# Side-chain changes in a minibinder against an AsnC family transcriptional regulator

The target was an AsnC family transcriptional regulator from Pseudomonadota.

Target sequence: MDLDRIDVALLNALQRDCRQTVQQLADAVGLSATPCWKRVKLLEEAGVITGYTALVDRERVGLAQCVIAEINLNRHSEDVVAQFERAVAECEAIVSCYATTGAADYVVKVLVPDIRAYDQFLHSTAFKLPGVTHVRSSVVLRELKAQTRLPIAAPAASGTAPAAPLRGGGRTGTGRRAVASSRA

Starting minibinder sequence: GSSSGDLSEEEEEEERDRREQKAYLQKIKRRIHRLKRQLAELDRRKDKNSDDGRDERRRLEEELRRAIQMFYAAYHMFGGASLGVDPNL

A model of the two together, with the target as the first chain:
């Protein structure tokens, strides 16, 4: 699905506030109500919008301890990898898991109430995950930026040559992409 | 004068839009009911606790969670009560 400028505007507006009426959303992006909600429907049906949820302050709900754990496996079989990934998917304390390049095979984010609960996670869960040979924990001292909103750039205007280069934000995760330059 | 032509056209467009919004909510609601039935059927299978059974359950539960989120987001956006859509899933 190719996203046009209006689709990007809708996605950005919805990432800021998804509790708007059709008319409020339409006004925000310069559409009338009918094309507005029909575009949102298409974005949902295409899987560009995957869901809607509340953001929760983890400390206020008792998940004060955040740890980034780097995990290595003995990669002797695809079965071990499948078992590890299934165990991660079933573990509620692991809120994100990335398969990465570099020294670690996986990087996970673990949320627990306190350091004693993290110690229990290590011994009752992490060291028992299939194939795990090494776990290196980095206790998060401060969360300086934990943004869920994606920085979606508007496409170049249809039929318009780019006027200036964009300087991009940070590069994340695995895989390689050319990083566009943008100005702040 | 009679502005029935202009008002009638606007009223017809608004009614068509409301019908289409209601249809979209009902479509999501039908998808939710199908997913609930699939989960119930999975729970009756003898292999429900196999690796494959647990993987399928997780997949269906995620799809269900997303569909419920989509329903209530659209319900709020459209003013679903005014469309006569029952919000109970």
């Amino acid at each position: 699905m190719d996203l046009d400028r209006i689709d990007v505007a809708l996605l950005n507006a919805l990432q800021r506030d998804c509790r708007q009426t059709v008319q409020q959303l339409a006004d925000a992006v310069g559409l009338s109500a009918t094309p507005c909600w029909k575009r949102v429907k298409l974005l949902e049906e295409a899987g560009v919008i995957t869901g809607y949820t509340a953001l929760v302050d983890r400390e206020r709900v008792g998940l004060a301890q955040c740890v980034i754990a780097e995990i290595n496996l003995n990669r002797h079989s695809e079965d071990v990898v499948a078992q590890f990934e299934r165990a991660v998917a079933e573990c509620e304390a692991i809120v994100s898991c990335y398969a990465t390049t570099g020294a670690a095979d996986y990087v996970v984010k673990v949320l627990v109430p306190d350091i004693r609960a993290y110690d229990q996670f290590l011994h009752s869960t992490a060291f028992k995950l299939p194939g795990v040979t090494h776990v290196r924990s980095s206790v998060v001292l401060r969360e300086l930026k934990a943004q869920t909103r994606l920085p979606i750039a508007a496409p170049a205007a249809s039929g318009t040559a780019p006027a200036a280069p964009l300087r991009g934000g940070g590069r994340t995760g695995t895989g390689r992409r050319a990083v566009a330059s943008s100005r702040a | 004068g009679s502005s029935s032509g202009d008002l009638s056209e606007e009223e017809e467009e608004e009614e068509r839009d409301r019908r289409e919004q209601k249809a979209y909510l009902q479509k999501i609601k039908r998808r939710i009911h199908r997913l609930k039935r699939q989960l119930a059927e999975l729970d009756r299978r003898k292999d429900k606790n196999s690796d494959d059974g647990r993987d399928e359950r997780r997949r269906l539960e995620e799809e269900l969670r997303r569909a419920i989120q989509m329903f209530y987001a659209a319900y709020h956006m459209f003013g679903g009560a005014s469309l006569g859509v029952d919000p109970n899933l």

All structures and effects on binding described here were computed, and none was tested by experiment.

## Asp86Ser

Asp86Ser left predicted binding unchanged from the starting design, which remained the baseline. Neither the acidic aspartate nor the neutral serine at this binder loop position made a persistent contact with the target.

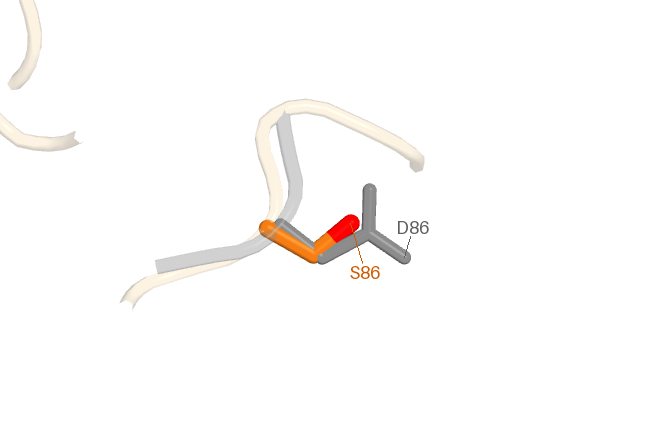
Asp86Ser, with no target residue near enough to draw; close-ups show the old side chain in gray, the new one in orange and target residues in blue. Each close-up shows one of several predicted models, with close polar atoms joined by dashes; the text goes by what most predictions agree on, which may be fewer bonds.

## Gln21Leu

With Gln21Leu, in the binder's first helix, predicted binding was weaker. Leucine lay against target Trp37 as glutamine had, but hydrogen bonds disappeared between binder Asp17 and Trp37, and between binder Gln69 and the backbone of target Tyr52. The branched, nonpolar side chain may have shifted how the binder sat. Glutamine was retained.

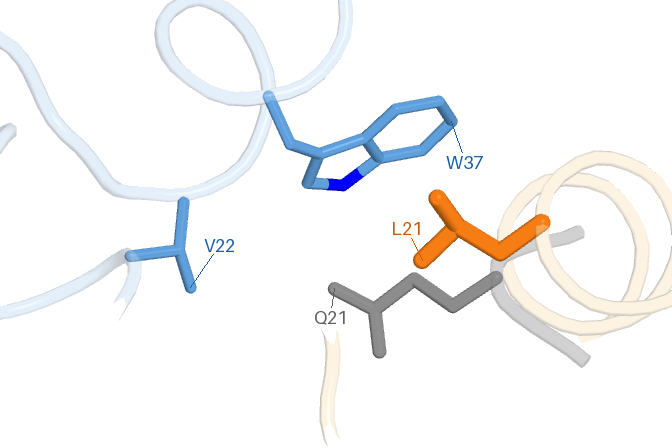
Gln21Leu beside target Val22 and Trp37.

## Gln69Asn

Gln69Asn, in the second helix, had no appreciable effect on predicted affinity and was not adopted. The shorter amide still rested against target Tyr52 and hydrogen-bonded to its backbone, while also touching target Gly51. Either amide apparently suited this loop.

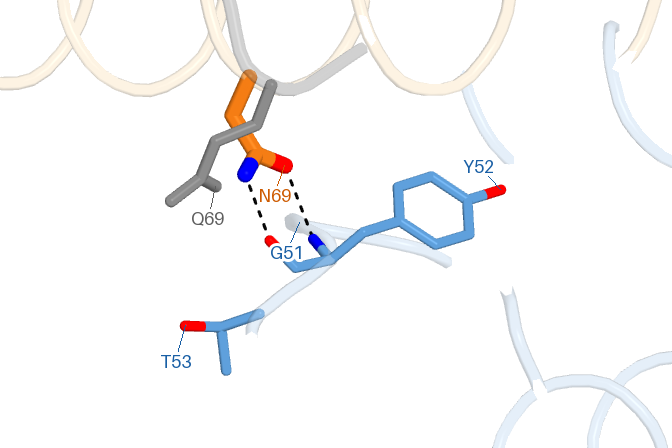
Gln69Asn with target Gly51, Tyr52 and Thr53.

## Met70Ile

Met70Ile was predicted to strengthen binding, and this mutant became the baseline. Methionine had reached from the second helix to target Glu44, Ile49, Thr50 and Tyr52, whereas isoleucine touched only Glu44 and Tyr52. The contacts alone did not explain the gain, although a compact, less flexible hydrophobic side chain may have fitted better.

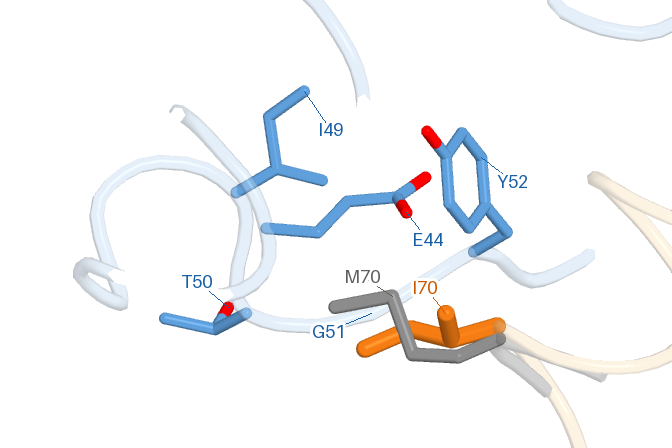
Met70Ile among target Glu44, Ile49, Thr50, Gly51 and Tyr52.

## Glu13Gln

Predicted binding was unchanged by Glu13Gln. Glutamate at this first-helix position had no lasting target contact in the baseline, and its neutral counterpart only grazed target Thr34. The change was set aside.

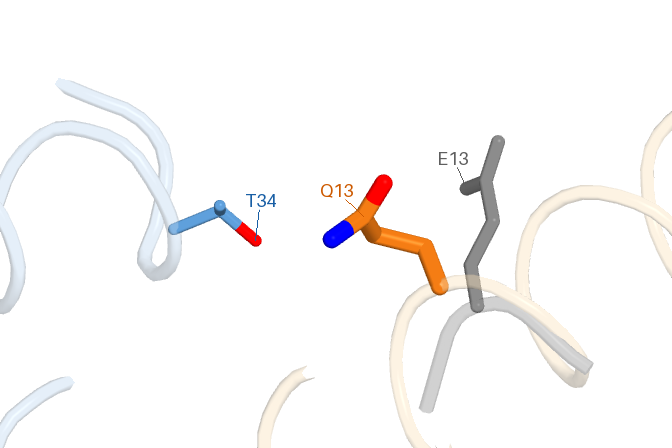
Glu13Gln near target Thr34.

## Asp86Ser

Asp86Ser, now combined with Ile70, again made no appreciable difference to predicted affinity. The binder's loop residue formed no stable contact with the target in either form, and aspartate stayed.

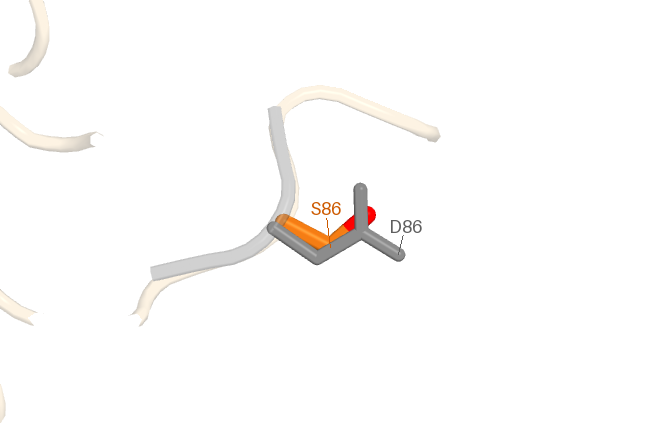
Asp86Ser, with no target residue within drawing range.

## Arg66Gln

The Arg66Gln mutant was predicted to bind about as well as the baseline and was not kept. Both residues leaned from the second helix onto target Thr50, suggesting that this contact did not need a positive charge.

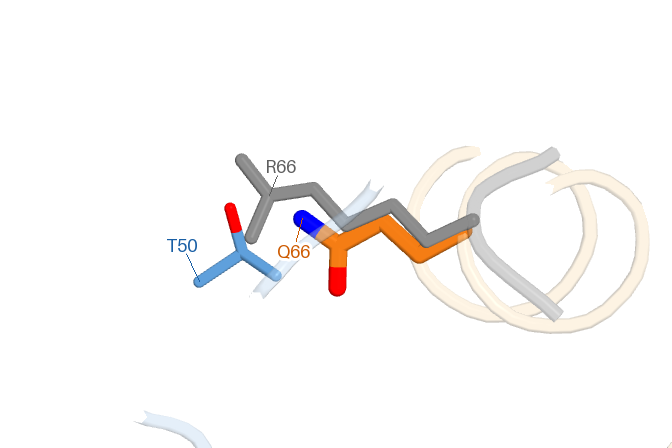
Arg66Gln next to target Thr50.

## Phe78Trp

Phe78Trp was predicted to diminish binding. Phenylalanine in the second helix had nestled against target Val22 and Trp37, but tryptophan kept only the contact with Trp37. The larger indole ring probably could not meet both hydrophobic partners at once, and phenylalanine remained.

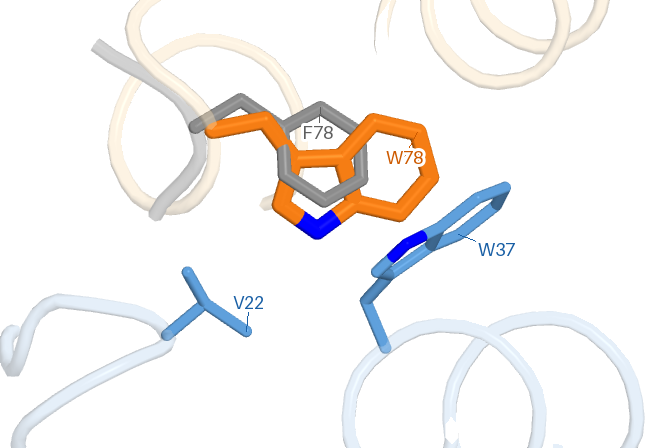
Phe78Trp with target Val22 and Trp37.

## Glu10Asp

Glu10Asp left predicted affinity essentially where it had been. It shortened an acidic side chain in the first helix that engaged no target residue consistently, before or after. The baseline stood.

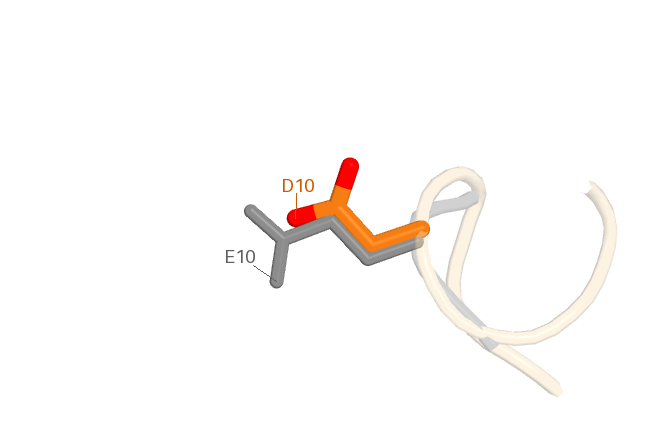
Glu10Asp, with no target residue close enough to show.

## Asp51Asn

With Asp51Asn, predicted binding was about the same, and aspartate was kept. Asparagine still lay against target Arg86 but, lacking a charge, lost the salt bridge to it. That bridge seemed dispensable, perhaps because binder Asp55, a turn further along the second helix, also paired with this arginine.

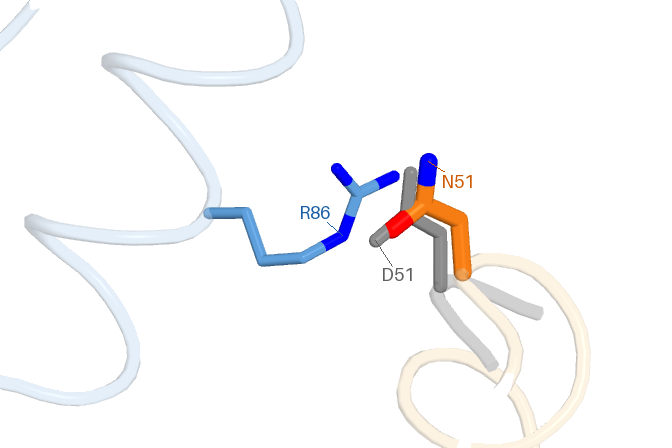
Asp51Asn facing target Arg86.

## Glu20Asp

Glu20Asp was predicted neither to strengthen nor to weaken binding, so it was not carried forward. Although shorter, aspartate in the first helix preserved both the packing against target Trp37 and the salt bridge to target Lys38.

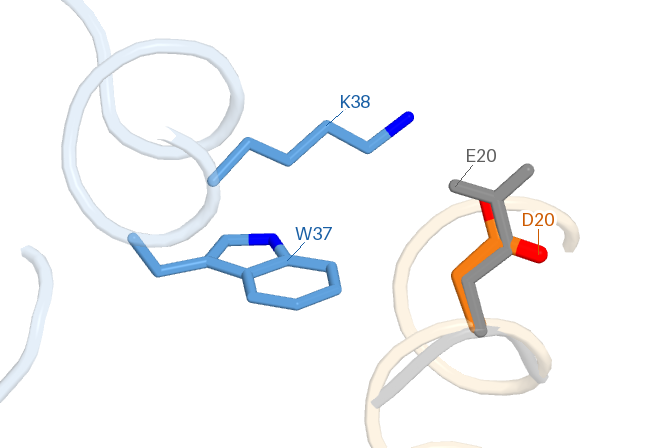
Glu20Asp alongside target Trp37 and Lys38.

## Arg16Glu

Predicted affinity was unaffected by Arg16Glu. Neither residue at this first-helix position held a contact with the target, which probably explained why even a charge reversal was tolerated. Arginine stayed in the baseline.

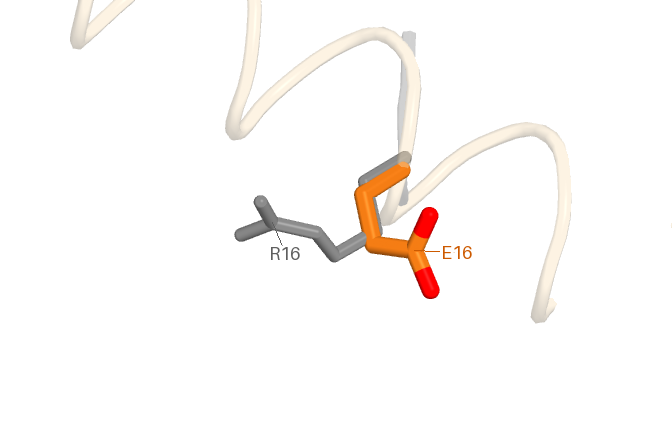
Arg16Glu, with no target residue near enough to appear.

## Arg31Lys

Arg31Lys left predicted binding unchanged and was passed over. It exchanged one basic residue for another in the first helix, and neither interacted persistently with the target.

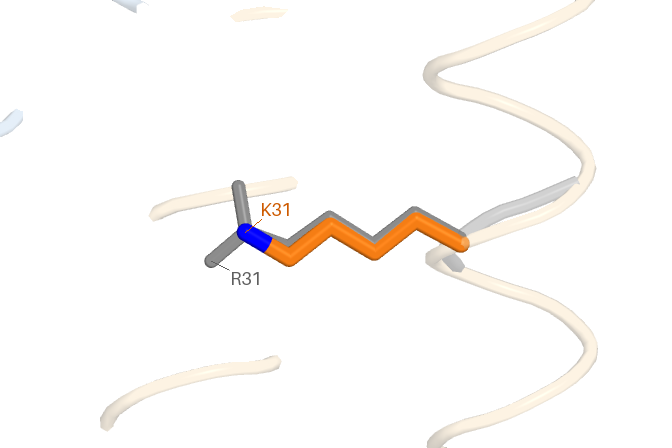
Arg31Lys, with no target residue close enough to include.

## Met77Trp

Predicted affinity decreased with Met77Trp, and methionine was retained in the second helix. It had packed against target Val22 and Leu25, with a main-chain hydrogen bond to Val22. Tryptophan kept that packing, extended it to target Thr21, Trp37 and Val40, and hydrogen-bonded to the backbone of target Gln20, but the bond to Val22 was gone.

The binder's neighboring residues also lost contacts: His76 no longer touched target Arg19 or bonded to its backbone, and Phe78 parted from Val22. The bulky ring seemed to have gained its own contacts by displacing this end of the helix.

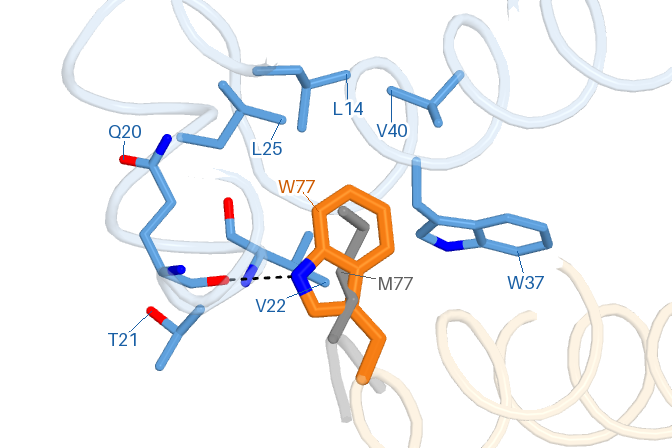
Met77Trp surrounded by target Leu14, Gln20, Thr21, Val22, Leu25, Trp37 and Val40.

## Ala74Met

Ala74Met was predicted to boost binding and joined Ile70 in the baseline. Alanine in the second helix had made no sustained target contact, whereas methionine reached target Val40, Glu44 and Tyr52. Its long, flexible, nonpolar side chain probably filled space that alanine had left empty. A hydrogen bond also appeared between binder Glu13 and target Thr34, so the gain may not have been entirely local.

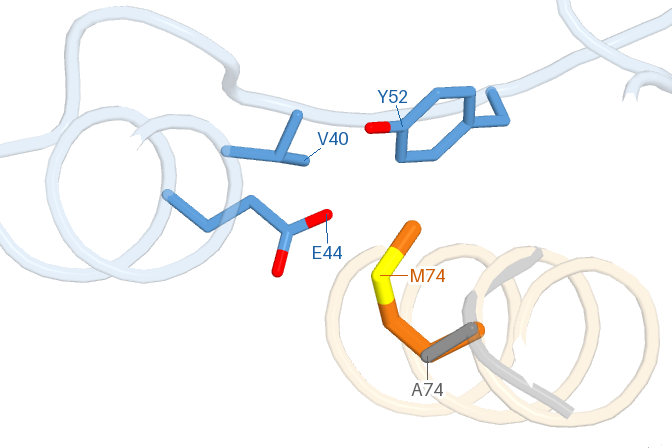
Ala74Met with target Val40, Glu44 and Tyr52.

## Ala73Val

With Ala73Val, predicted binding was much the same, and alanine remained. Valine kept this second-helix position against target Tyr52 and added a contact with target Cys18, while binder His76 came to touch target Gln20. However, binder Met74 lost its contact with Tyr52, and His76 lost its hydrogen bond to the backbone of target Arg19. The gains and losses from the added bulk may have canceled out.

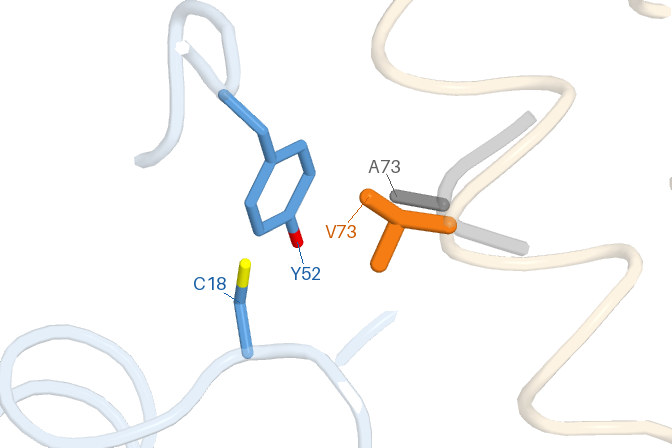
Ala73Val near target Cys18 and Tyr52.

## Ile70Ala

Predicted binding was reduced by Ile70Ala, so isoleucine stayed. Alanine still touched target Glu44 but no longer reached target Tyr52. Together with the earlier result for methionine, this suggested that binder position 70 needed enough hydrophobic bulk to meet the tyrosine, with a compact branched shape serving better than a long chain.

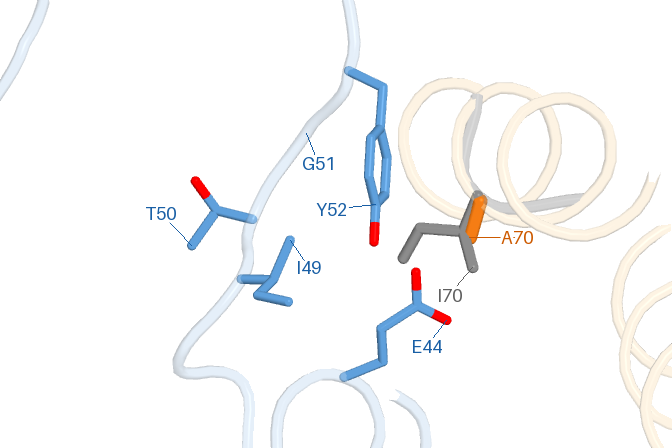
Ile70Ala among target Glu44, Ile49, Thr50, Gly51 and Tyr52.

## The final design

The best design carried Met70Ile and Ala74Met. Its predicted binding was far stronger than that of the starting design, and its interface was modeled with confidence.

Final minibinder sequence: GSSSGDLSEEEEEEERDRREQKAYLQKIKRRIHRLKRQLAELDRRKDKNSDDGRDERRRLEEELRRAIQIFYAMYHMFGGASLGVDPNL

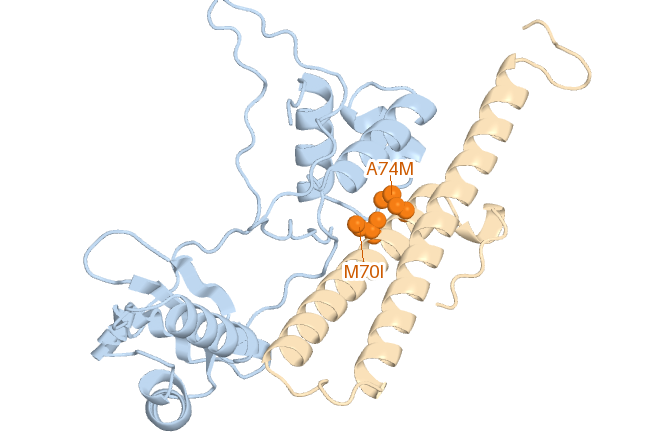
The final complex, with the target in pale blue, the binder in pale orange and the side chains that differ from the start as orange spheres.

## What the target asked of a binder

The predictions favored well-fitted hydrophobic side chains along the binder's second helix. Isoleucine at position 70 and methionine at 74 both met target Glu44 and Tyr52, with methionine also reaching Val40. Binder Met77 and Phe78 covered the patch formed by target Val22, Leu25 and Trp37. Nearby, a small residue sufficed at binder position 73, either amide at 69 bonded to the backbone of target Tyr52, and binder His76 bonded to that of target Arg19.

The first helix contributed a largely polar face. Target Trp37 was contacted by binder Asp17, Gln21 and an acid of either length at position 20, which also paired with target Lys38. Binder Tyr24 and Lys27 engaged target Glu44 and Glu45, respectively, while Asp55, Arg54 and Arg58 in the second helix formed salt bridges with target Arg86 or Glu90. Of these residues, only Glu20 and Gln21 were varied, so the importance of the others remained untested. The charges at binder positions 51 and 66 appeared individually dispensable, and the changes at 10, 13, 16, 31 and 86 mattered little.

The predictions argued against tryptophan at binder position 77 or 78, leucine at 21, and a side chain as small as alanine at 70 or 74. Added bulk was favored where it appeared to fill empty space while leaving neighboring packing and backbone hydrogen bonds intact.